The target is the FAD-binding PCMH-type domain of L-gulonolactone oxidase 3 from Arabidopsis thaliana.

Target sequence: KTCHAANVTYPTTEEDLRKAVAYAAEHNLKVKTVTKFSHTIPKLACPSGSDALLISTSKYNSVIEIEPELLTVTADSGVSLRELIEKVEGAGFSIGTSPYWEGVSIGGLISTGSHGSSWSGRGGSVHDHVVGISLVVPANQSEGFAKVVRLEEGRDDTLLNAVKVSLGVLGVISKVKLSIEKA

Starting minibinder sequence: SLLQGNIELTQLVLKDMKDKKFLPPMIDTTREEIAESKAMVEEAKANGDSEEYIARLELEYEIFQAMLKIFQAKLARLEAQ

Co-folded model of the target and the binder:
Amino acid sequence: KTCHAANVTYPTTEEDLRKAVAYAAEHNLKVKTVTKFSHTIPKLACPSGSDALLISTSKYNSVIEIEPELLTVTADSGVSLRELIEKVEGAGFSIGTSPYWEGVSIGGLISTGSHGSSWSGRGGSVHDHVVGISLVVPANQSEGFAKVVRLEEGRDDTLLNAVKVSLGVLGVISKVKLSIEKA
Amino acid sequence: SLLQGNIELTQLVLKDMKDKKFLPPMIDTTREEIAESKAMVEEAKANGDSEEYIARLELEYEIFQAMLKIFQAKLARLEAQ
């Protein structure tokens, strides 16, 4: 029996990503997120059940915003951990101990629950330093079939902690905010 | 708890959802995650990985199972309408 390959899209902005999720929601497609920096090589999908849309975040990596007064960095989810660490350290800050596996995107790292290295100041893993996540989820037609949900520490603590585990099912991470410290 | 938080997040995403067409792909994806997480638990045990890591993987497996039930219940309610 012939397998059907899913279409692949390469959003470059959060709105491009929302539109990709919206397209999948409108057309009854599974969403699978892939990154350029994953050590898993993408293969032709042989979907069981629904067809899939592959969303590559490899070109969604333009924004890295450091807010020194708040001791945070916010990044597009396709930014690799290596790029993020280099930018933060270049500005005089530290995210703490990085995971051993430096090629993973920050969005991919968060969504897989990766077993990471200790992070100074906030505990042992990357997840301990996440203080905000933006998530693109399916939505009704009146909302354009997809919307961005933004979760932040202090306001949405229970939901923020939860999203760190279940992202592959509910939606696609668009932005991650991490706590940082002066180096 | 992490399990309860994921239940609440799933319910939040589904809260205003009125079109059942969104649920079959989510259910299909969740079944894939359940199968993958089960395989990861078995592999971690076979590799002799730490009890802490294995427990985290078992929690993730439990979470996906709970999410599947929520999606299926939502689909059933929409089909009854």

All structures and effects on binding described here are computed, not measured.

## Mutant 1: D16G, T30W

The binder's loop residue Asp16 hydrogen-bonds through its backbone to target Asn140, while Thr30 in helix 2 only grazes target Val169. With D16G and T30W, the modelled interface deteriorates sharply.

Gly16 keeps the backbone bond and Trp30 lies against target Val169 and Leu170, but binder Leu9, Val13 and Phe22 lose some hydrophobic contacts. The bulky indole may displace its neighbours, or glycine may loosen the loop. The starting sequence remains the working design.

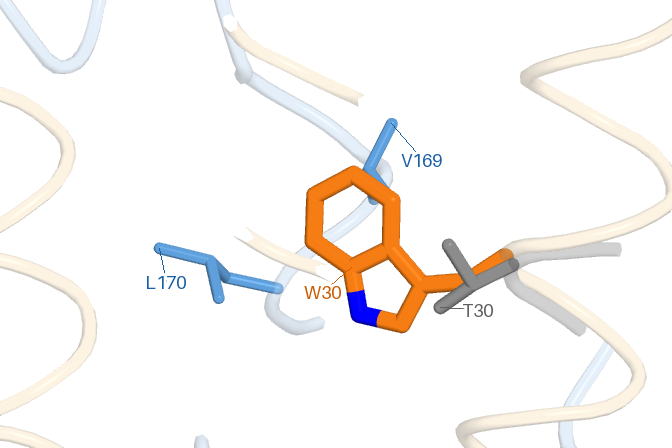
T30W beside target Val169 and Leu170, with the old side chain gray, the new one orange and target residues blue. Here and below, any dashes link polar atoms that lie close in one sampled model; the description keeps to bonds found in a majority of the models.

## Mutant 2: G5A, K20S

Gly5 in binder helix 1 brushes target Thr158, Leu159 and Ala162, and loop residue Lys20 has no lasting partner. Together, G5A and K20S probably weaken predicted binding, and neither is kept.

The new methyl group meets target Thr158, while binder Asn6 loses its hydrogen bond to target Ser166. Helix 1 may have shifted a little.

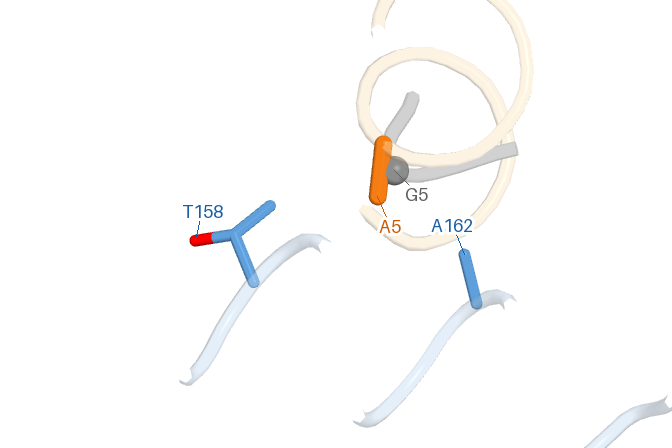
G5A with target Thr158 and Ala162.

## Mutant 3: F22R, Y53H, E60M

Binder Phe22 rests against target Ala25, Ala139 and Phe145. In helix 3, Tyr53 touches target His115 and Glu60 touches target Val165. The predicted effect of F22R, Y53H and E60M is probably negative, so the working design stands.

Arg22 trades hydrophobic packing for a hydrogen bond to the backbone of target Ala139. His53 meets target Ser117 and Ser120, and Met60 lies along target Ser114 to Gly116. Any cost may come from binder Val13 losing its packing and Lys18 its backbone bond.

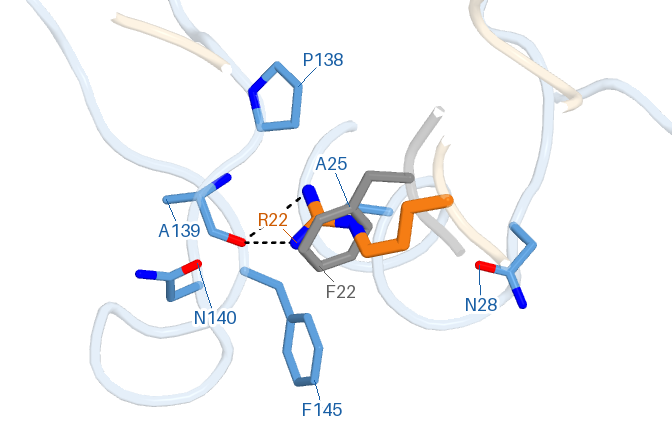
F22R among target Ala25, Ala139 and Phe145.

## Mutant 4: G5A, A76K

G5A, at the glycine bordering target Thr158, now comes with A76K, at a helix 3 position without regular target contact. The pair is predicted to weaken binding and is dropped.

Ala5 again meets target Thr158, Lys76 finds no partner, and binder Asp28 stops packing against target Lys30. These contacts do not clearly explain the decline.

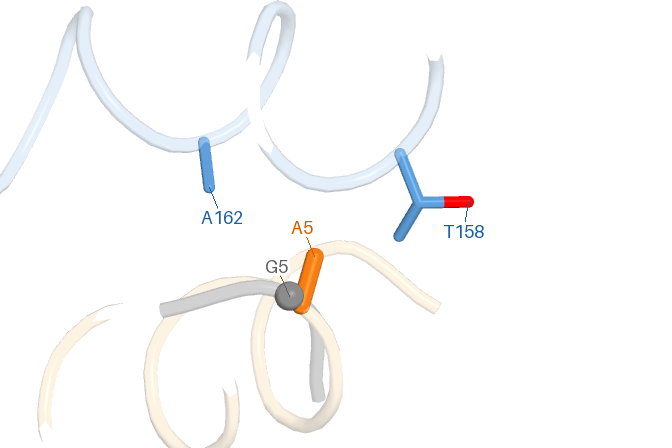
G5A next to target Thr158 and Ala162.

## Mutant 5: D28E

Asp28 in binder helix 2 leans on target Lys30 and hydrogen-bonds to the backbone of target Ser50. Lengthening it through D28E leaves predicted binding essentially unchanged, and aspartate stays.

Glu28 still touches Lys30 but lacks the hydrogen bond and forms no salt bridge. A nearby opposite charge does not guarantee an ion pair.

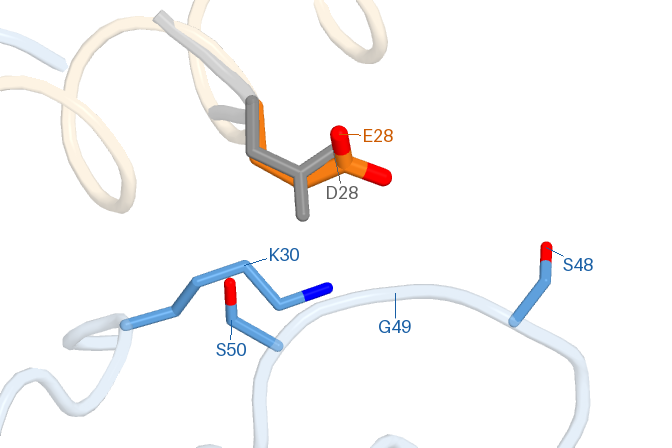
D28E with target Lys30 and Ser48 to Ser50.

## Mutant 6: N6V, T10K

Binder Asn6 hydrogen-bonds to target Ser166 and the backbone of Ala162, and binder Thr10 sits against target Leu170. N6V with T10K is predicted to weaken binding greatly and is rejected.

The binder can no longer be placed reliably, so its new contacts are unknown. Valine cannot make asparagine's side-chain hydrogen bonds, and lysine brings a charge to a hydrophobic patch. Either could be responsible.

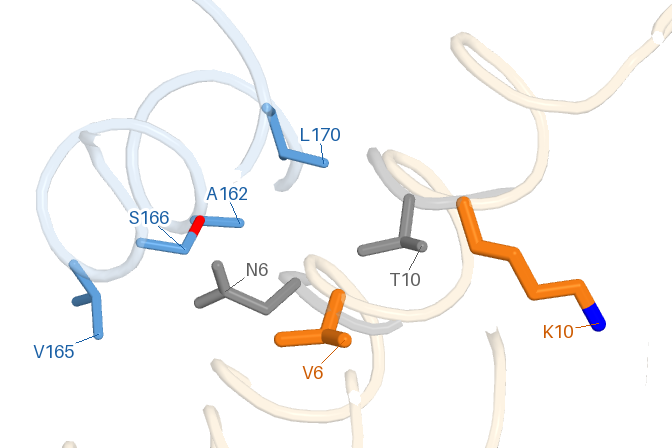
N6V and T10K with target Ala162, Ser166 and Leu170.

## Mutant 7: D16I, D28L

D16I and D28L put hydrophobic residues in place of binder Asp16, whose backbone bonds to target Asn140, and Asp28, which contacts target Lys30 and Ser50. The predicted effect is strongly negative, and both aspartates remain.

No dependable binding arrangement emerges. Leucine may suit the polar surroundings of position 28 poorly, or branched isoleucine may strain the binder's loop.

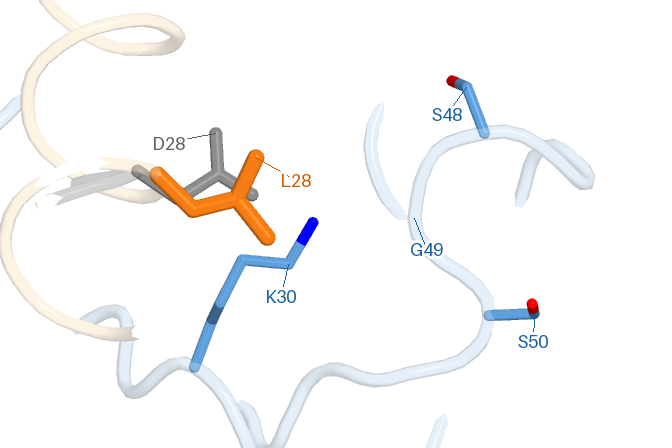
D28L near target Lys30 and Ser50.

## Mutant 8: F22A, D28E, R56E

F22A removes the ring that touches target Ala25, Ala139 and Phe145. D28E extends the acid beside target Lys30, and R56E reverses a charge that only skims target Gly113 and Val165. The modelled interface improves, making this mutant the working design.

Ala22 fits against target Pro138, Glu28 forms a salt bridge with target Lys30 and a hydrogen bond to Ser50, and Glu56 grazes target Ser118. Since D28E alone was neutral, the gain probably needs at least one of the other mutations. The large ring at position 22 appears dispensable in this setting.

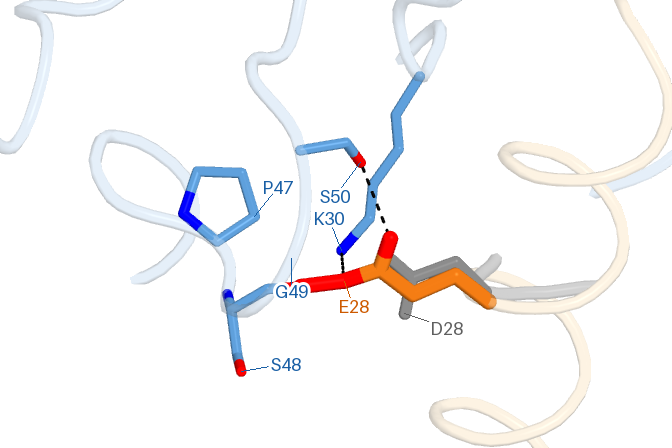
D28E facing target Lys30 and Pro47 to Ser50.

## Mutant 9: E28R

E28R reverses the charge of binder Glu28, the partner of target Lys30 and Ser50. This single mutation is predicted to strengthen binding and is carried forward.

Arg28 still lies along Lys30 but now forms a salt bridge with target Asp51, while binder Glu32 gains packing against Lys30. The target offers both charges here, and a basic and an acidic residue may complement it better than two acids do.

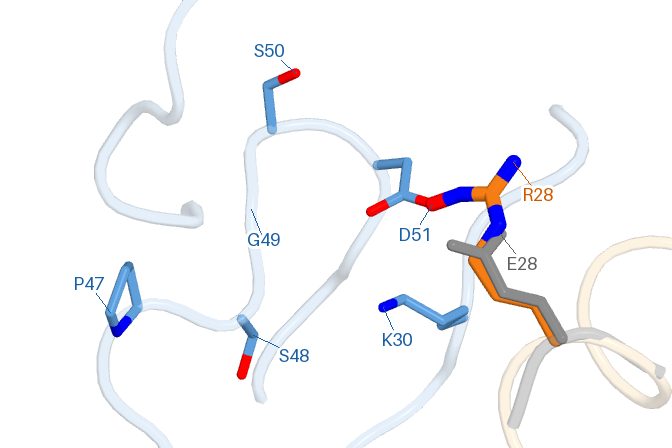
E28R with target Lys30, Ser50 and Asp51.

## Mutant 10: R28E, E33K, Q72E

In the working design, Arg28 pairs with target Asp51, Glu33 pairs with target Lys43, and Gln72 has no persistent contact. Combining R28E, E33K and Q72E makes little predicted difference, and none is adopted.

Glu28 returns to target Lys30 and Ser50, Lys33 loses the salt bridge and merely brushes target Val169, and Glu72 stays unengaged. The other mutations may offset the loss of arginine, though the contacts do not show how.

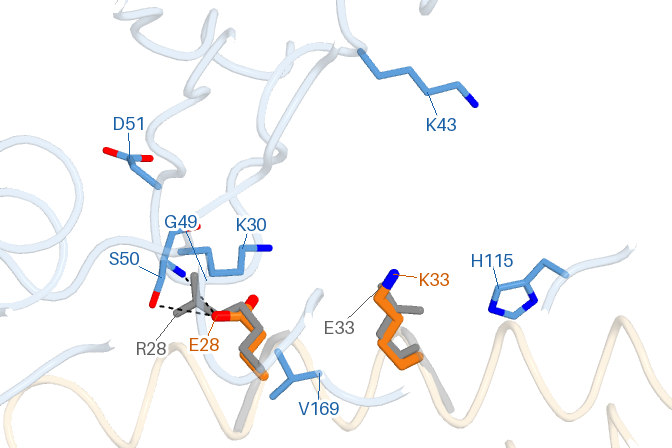
R28E and E33K with target Lys30, Lys43, Asp51 and Val169.

## Mutant 11: G5A

G5A is tried alone, at the binder glycine that lightly touches target Thr158, Leu159 and Ala162. The modelled interface holds level, so glycine stays.

Ala5 settles against Thr158 and Ala162. There seems to be room for a methyl group, but added contact need not bring a benefit.

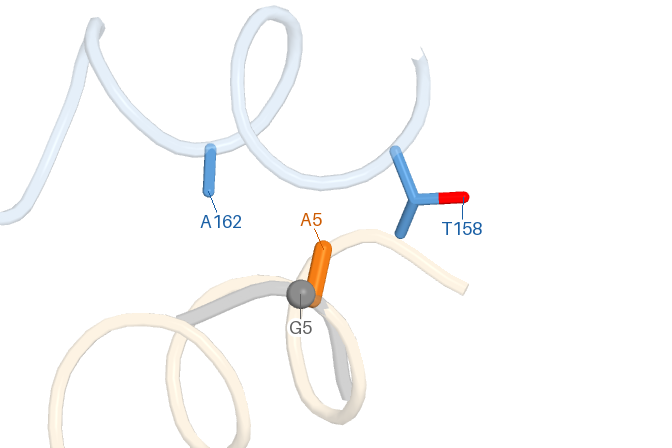
G5A alongside target Thr158 and Ala162.

## Mutant 12: N6S, R28E, L78R

Binder Asn6 engages target Ala162 and Ser166, Arg28 engages target Lys30 and Asp51, and Leu78 has no stable partner. Under N6S, R28E and L78R the modelled interface deteriorates, and the mutant is set aside.

The shorter Ser6 keeps the bond to Ser166 but loses Ala162. Glu28 pairs with Lys30 and hydrogen-bonds to target Gly49 and Ser50, while Arg78 remains free. Giving up Asn6, Arg28 or both plausibly outweighs the new bonds.

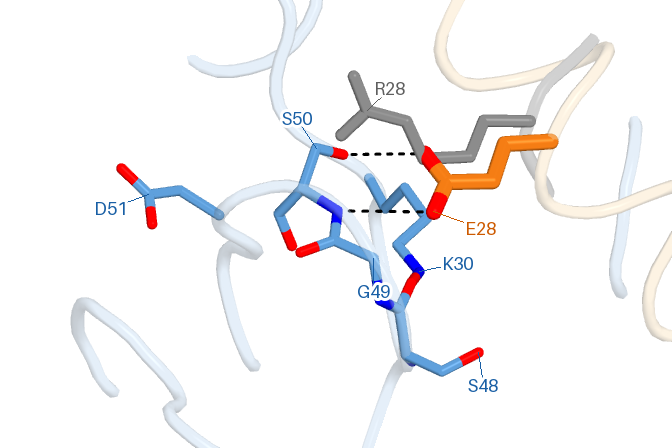
R28E beside target Lys30, Gly49, Ser50 and Asp51.

## Mutant 13: K20S

K20S shortens a binder loop lysine that makes no consistent contact with the target. The predicted effect is neutral, and the working design is unchanged.

Ser20 finds no partner either, which suggests that this side chain contributes little to the interface.

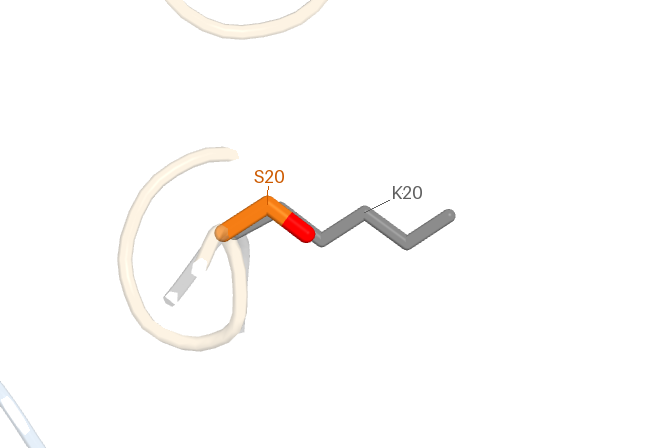
K20S, with no target residue near enough to be drawn.

## Mutant 14: L57N

Leu57 in binder helix 3 only just reaches target Gly116. With L57N, predicted binding stays about the same, and leucine is retained.

Asn57 has no steady contact with the target. The leucine probably buries too little surface there for its hydrophobicity to matter.

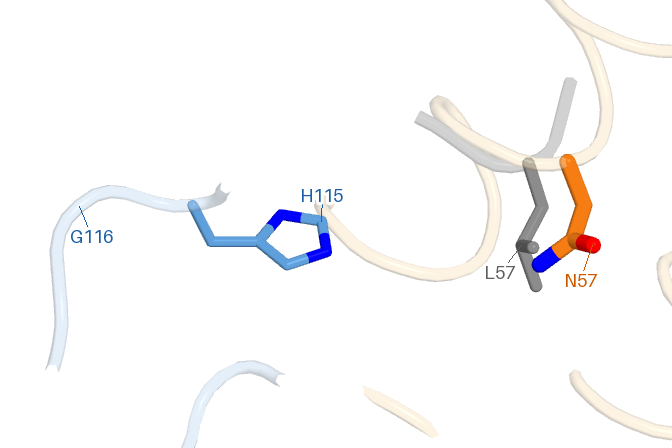
L57N near target His115 and Gly116.

## Mutant 15: E8F, R28E

Binder Glu8 skims target Thr158 and Leu159, while Arg28 holds its salt bridge to target Asp51. E8F with R28E has a negative predicted effect and is not kept.

Despite its size, Phe8 hardly reaches Leu159, and Glu28 turns to target Lys30 and Ser50. The ring apparently offers nothing to make up for the missing arginine.

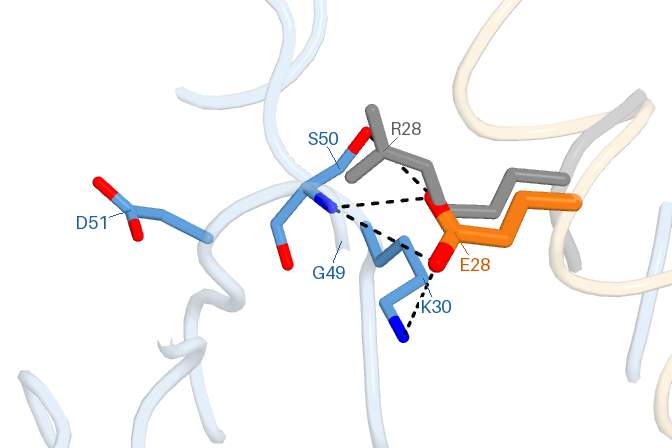
R28E with target Lys30, Ser50 and Asp51.

## Mutant 16: G5A, R28E

G5A alters the glycine near target Thr158 and Ala162, and R28E replaces the arginine paired with target Asp51. Binding is predicted to weaken, so the working design stands.

Ala5 contacts Thr158 and Ala162 as before. Glu28 bridges to target Lys30 but also lies close to the negative charge of Asp51. Because G5A alone was neutral in this same design, R28E is the likely cause, perhaps partly through repulsion.

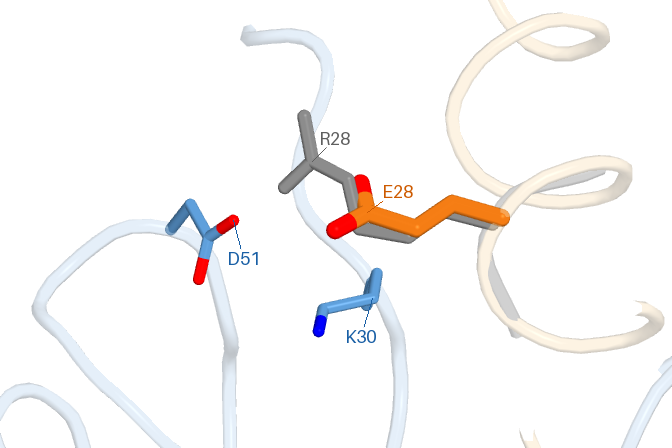
R28E with target Lys30 and Asp51.

## Mutant 17: E8M, E32D

Binder Glu8 sits at the fringe of target Thr158 and Leu159, and Glu32 both rests on target Lys30 and forms a salt bridge with it. E8M and E32D slightly improve the modelled interface, and both join the working design.

Met8 remains peripheral, Asp32 keeps the salt bridge without the packing, and binder Leu9 gains contact with target Leu159. Removing a charge beside that leucine may help, as may a shorter, less flexible acid at position 32. Their contributions cannot be separated.

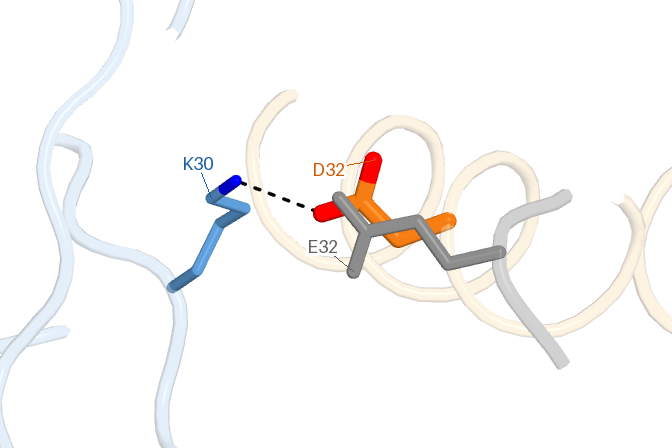
E32D with target Lys30.

## Mutant 18: R28E, D32E

Binder Arg28 now hydrogen-bonds to target Asn28 and lies along target Lys30, which pairs with binder Asp32. The predicted effect of R28E with D32E is negative, and neither is taken up.

Both glutamates hydrogen-bond to target Ser48, and Glu32 keeps the salt bridge. However, binder Leu9 loses target Leu159 and binder Thr29 loses target Val169, suggesting a shift that sacrifices hydrophobic packing.

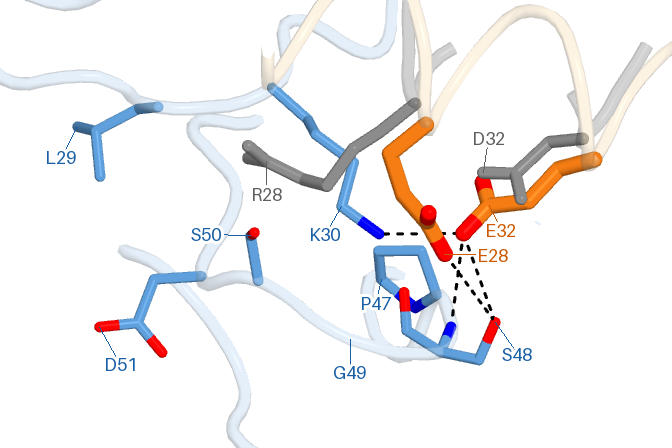
R28E and D32E with target Lys30, Pro47 and Ser48.

## The resulting design

The best design overall is mutant 17, which differs from the start by E8M, F22A, D28R, E32D and R56E. Its interface is modelled with confidence, and its predicted binding is far better than that of the starting design.

Final sequence: SLLQGNIMLTQLVLKDMKDKKALPPMIRTTRDEIAESKAMVEEAKANGDSEEYIAELELEYEIFQAMLKIFQAKLARLEAQ

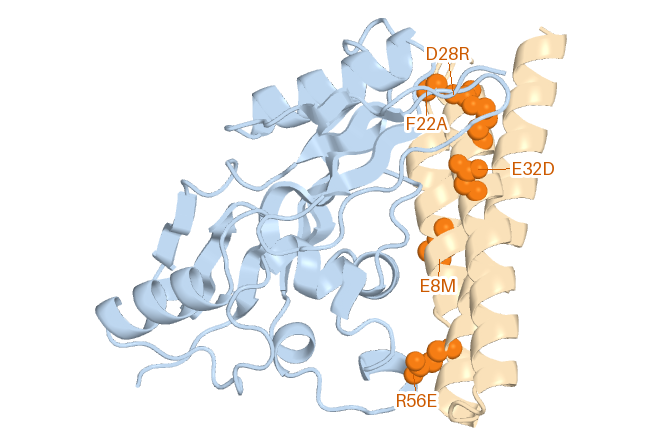
The final complex, with the target pale blue, the binder pale orange and side chains that differ from the start as orange spheres.

## What this target wants from a binder

The predictions favor a hydrophobic centre over target Val169 and Leu170, covered by binder Leu9, Thr10, Val13, Met26, Thr29, Phe64, Met67 and Phe71. Most of these were never mutated, so their importance is inferred from the structures. Beside them, binder Asn6 sits against target Ala162, the backbone of binder residues 16, 18 and 19 bonds to target Asn140, and a small alanine at position 22 suffices against target Pro138.

The clearest preference is at the polar patch around target Lys30. Arginine at binder position 28 outperforms glutamate and can reach target Asp51 or Asn28, while an acid at position 32 supplies the salt bridge to Lys30. Peripheral binder positions 20 and 57 tolerate the polar replacements tried.

The predictions argue against combinations that disturb Asn6 or Asp16, put charge or great bulk beside the hydrophobic centre, or make position 28 hydrophobic, although none of these changes was tested alone. They favor preserving the central packing and matching the charges at its edge over simply adding contacts.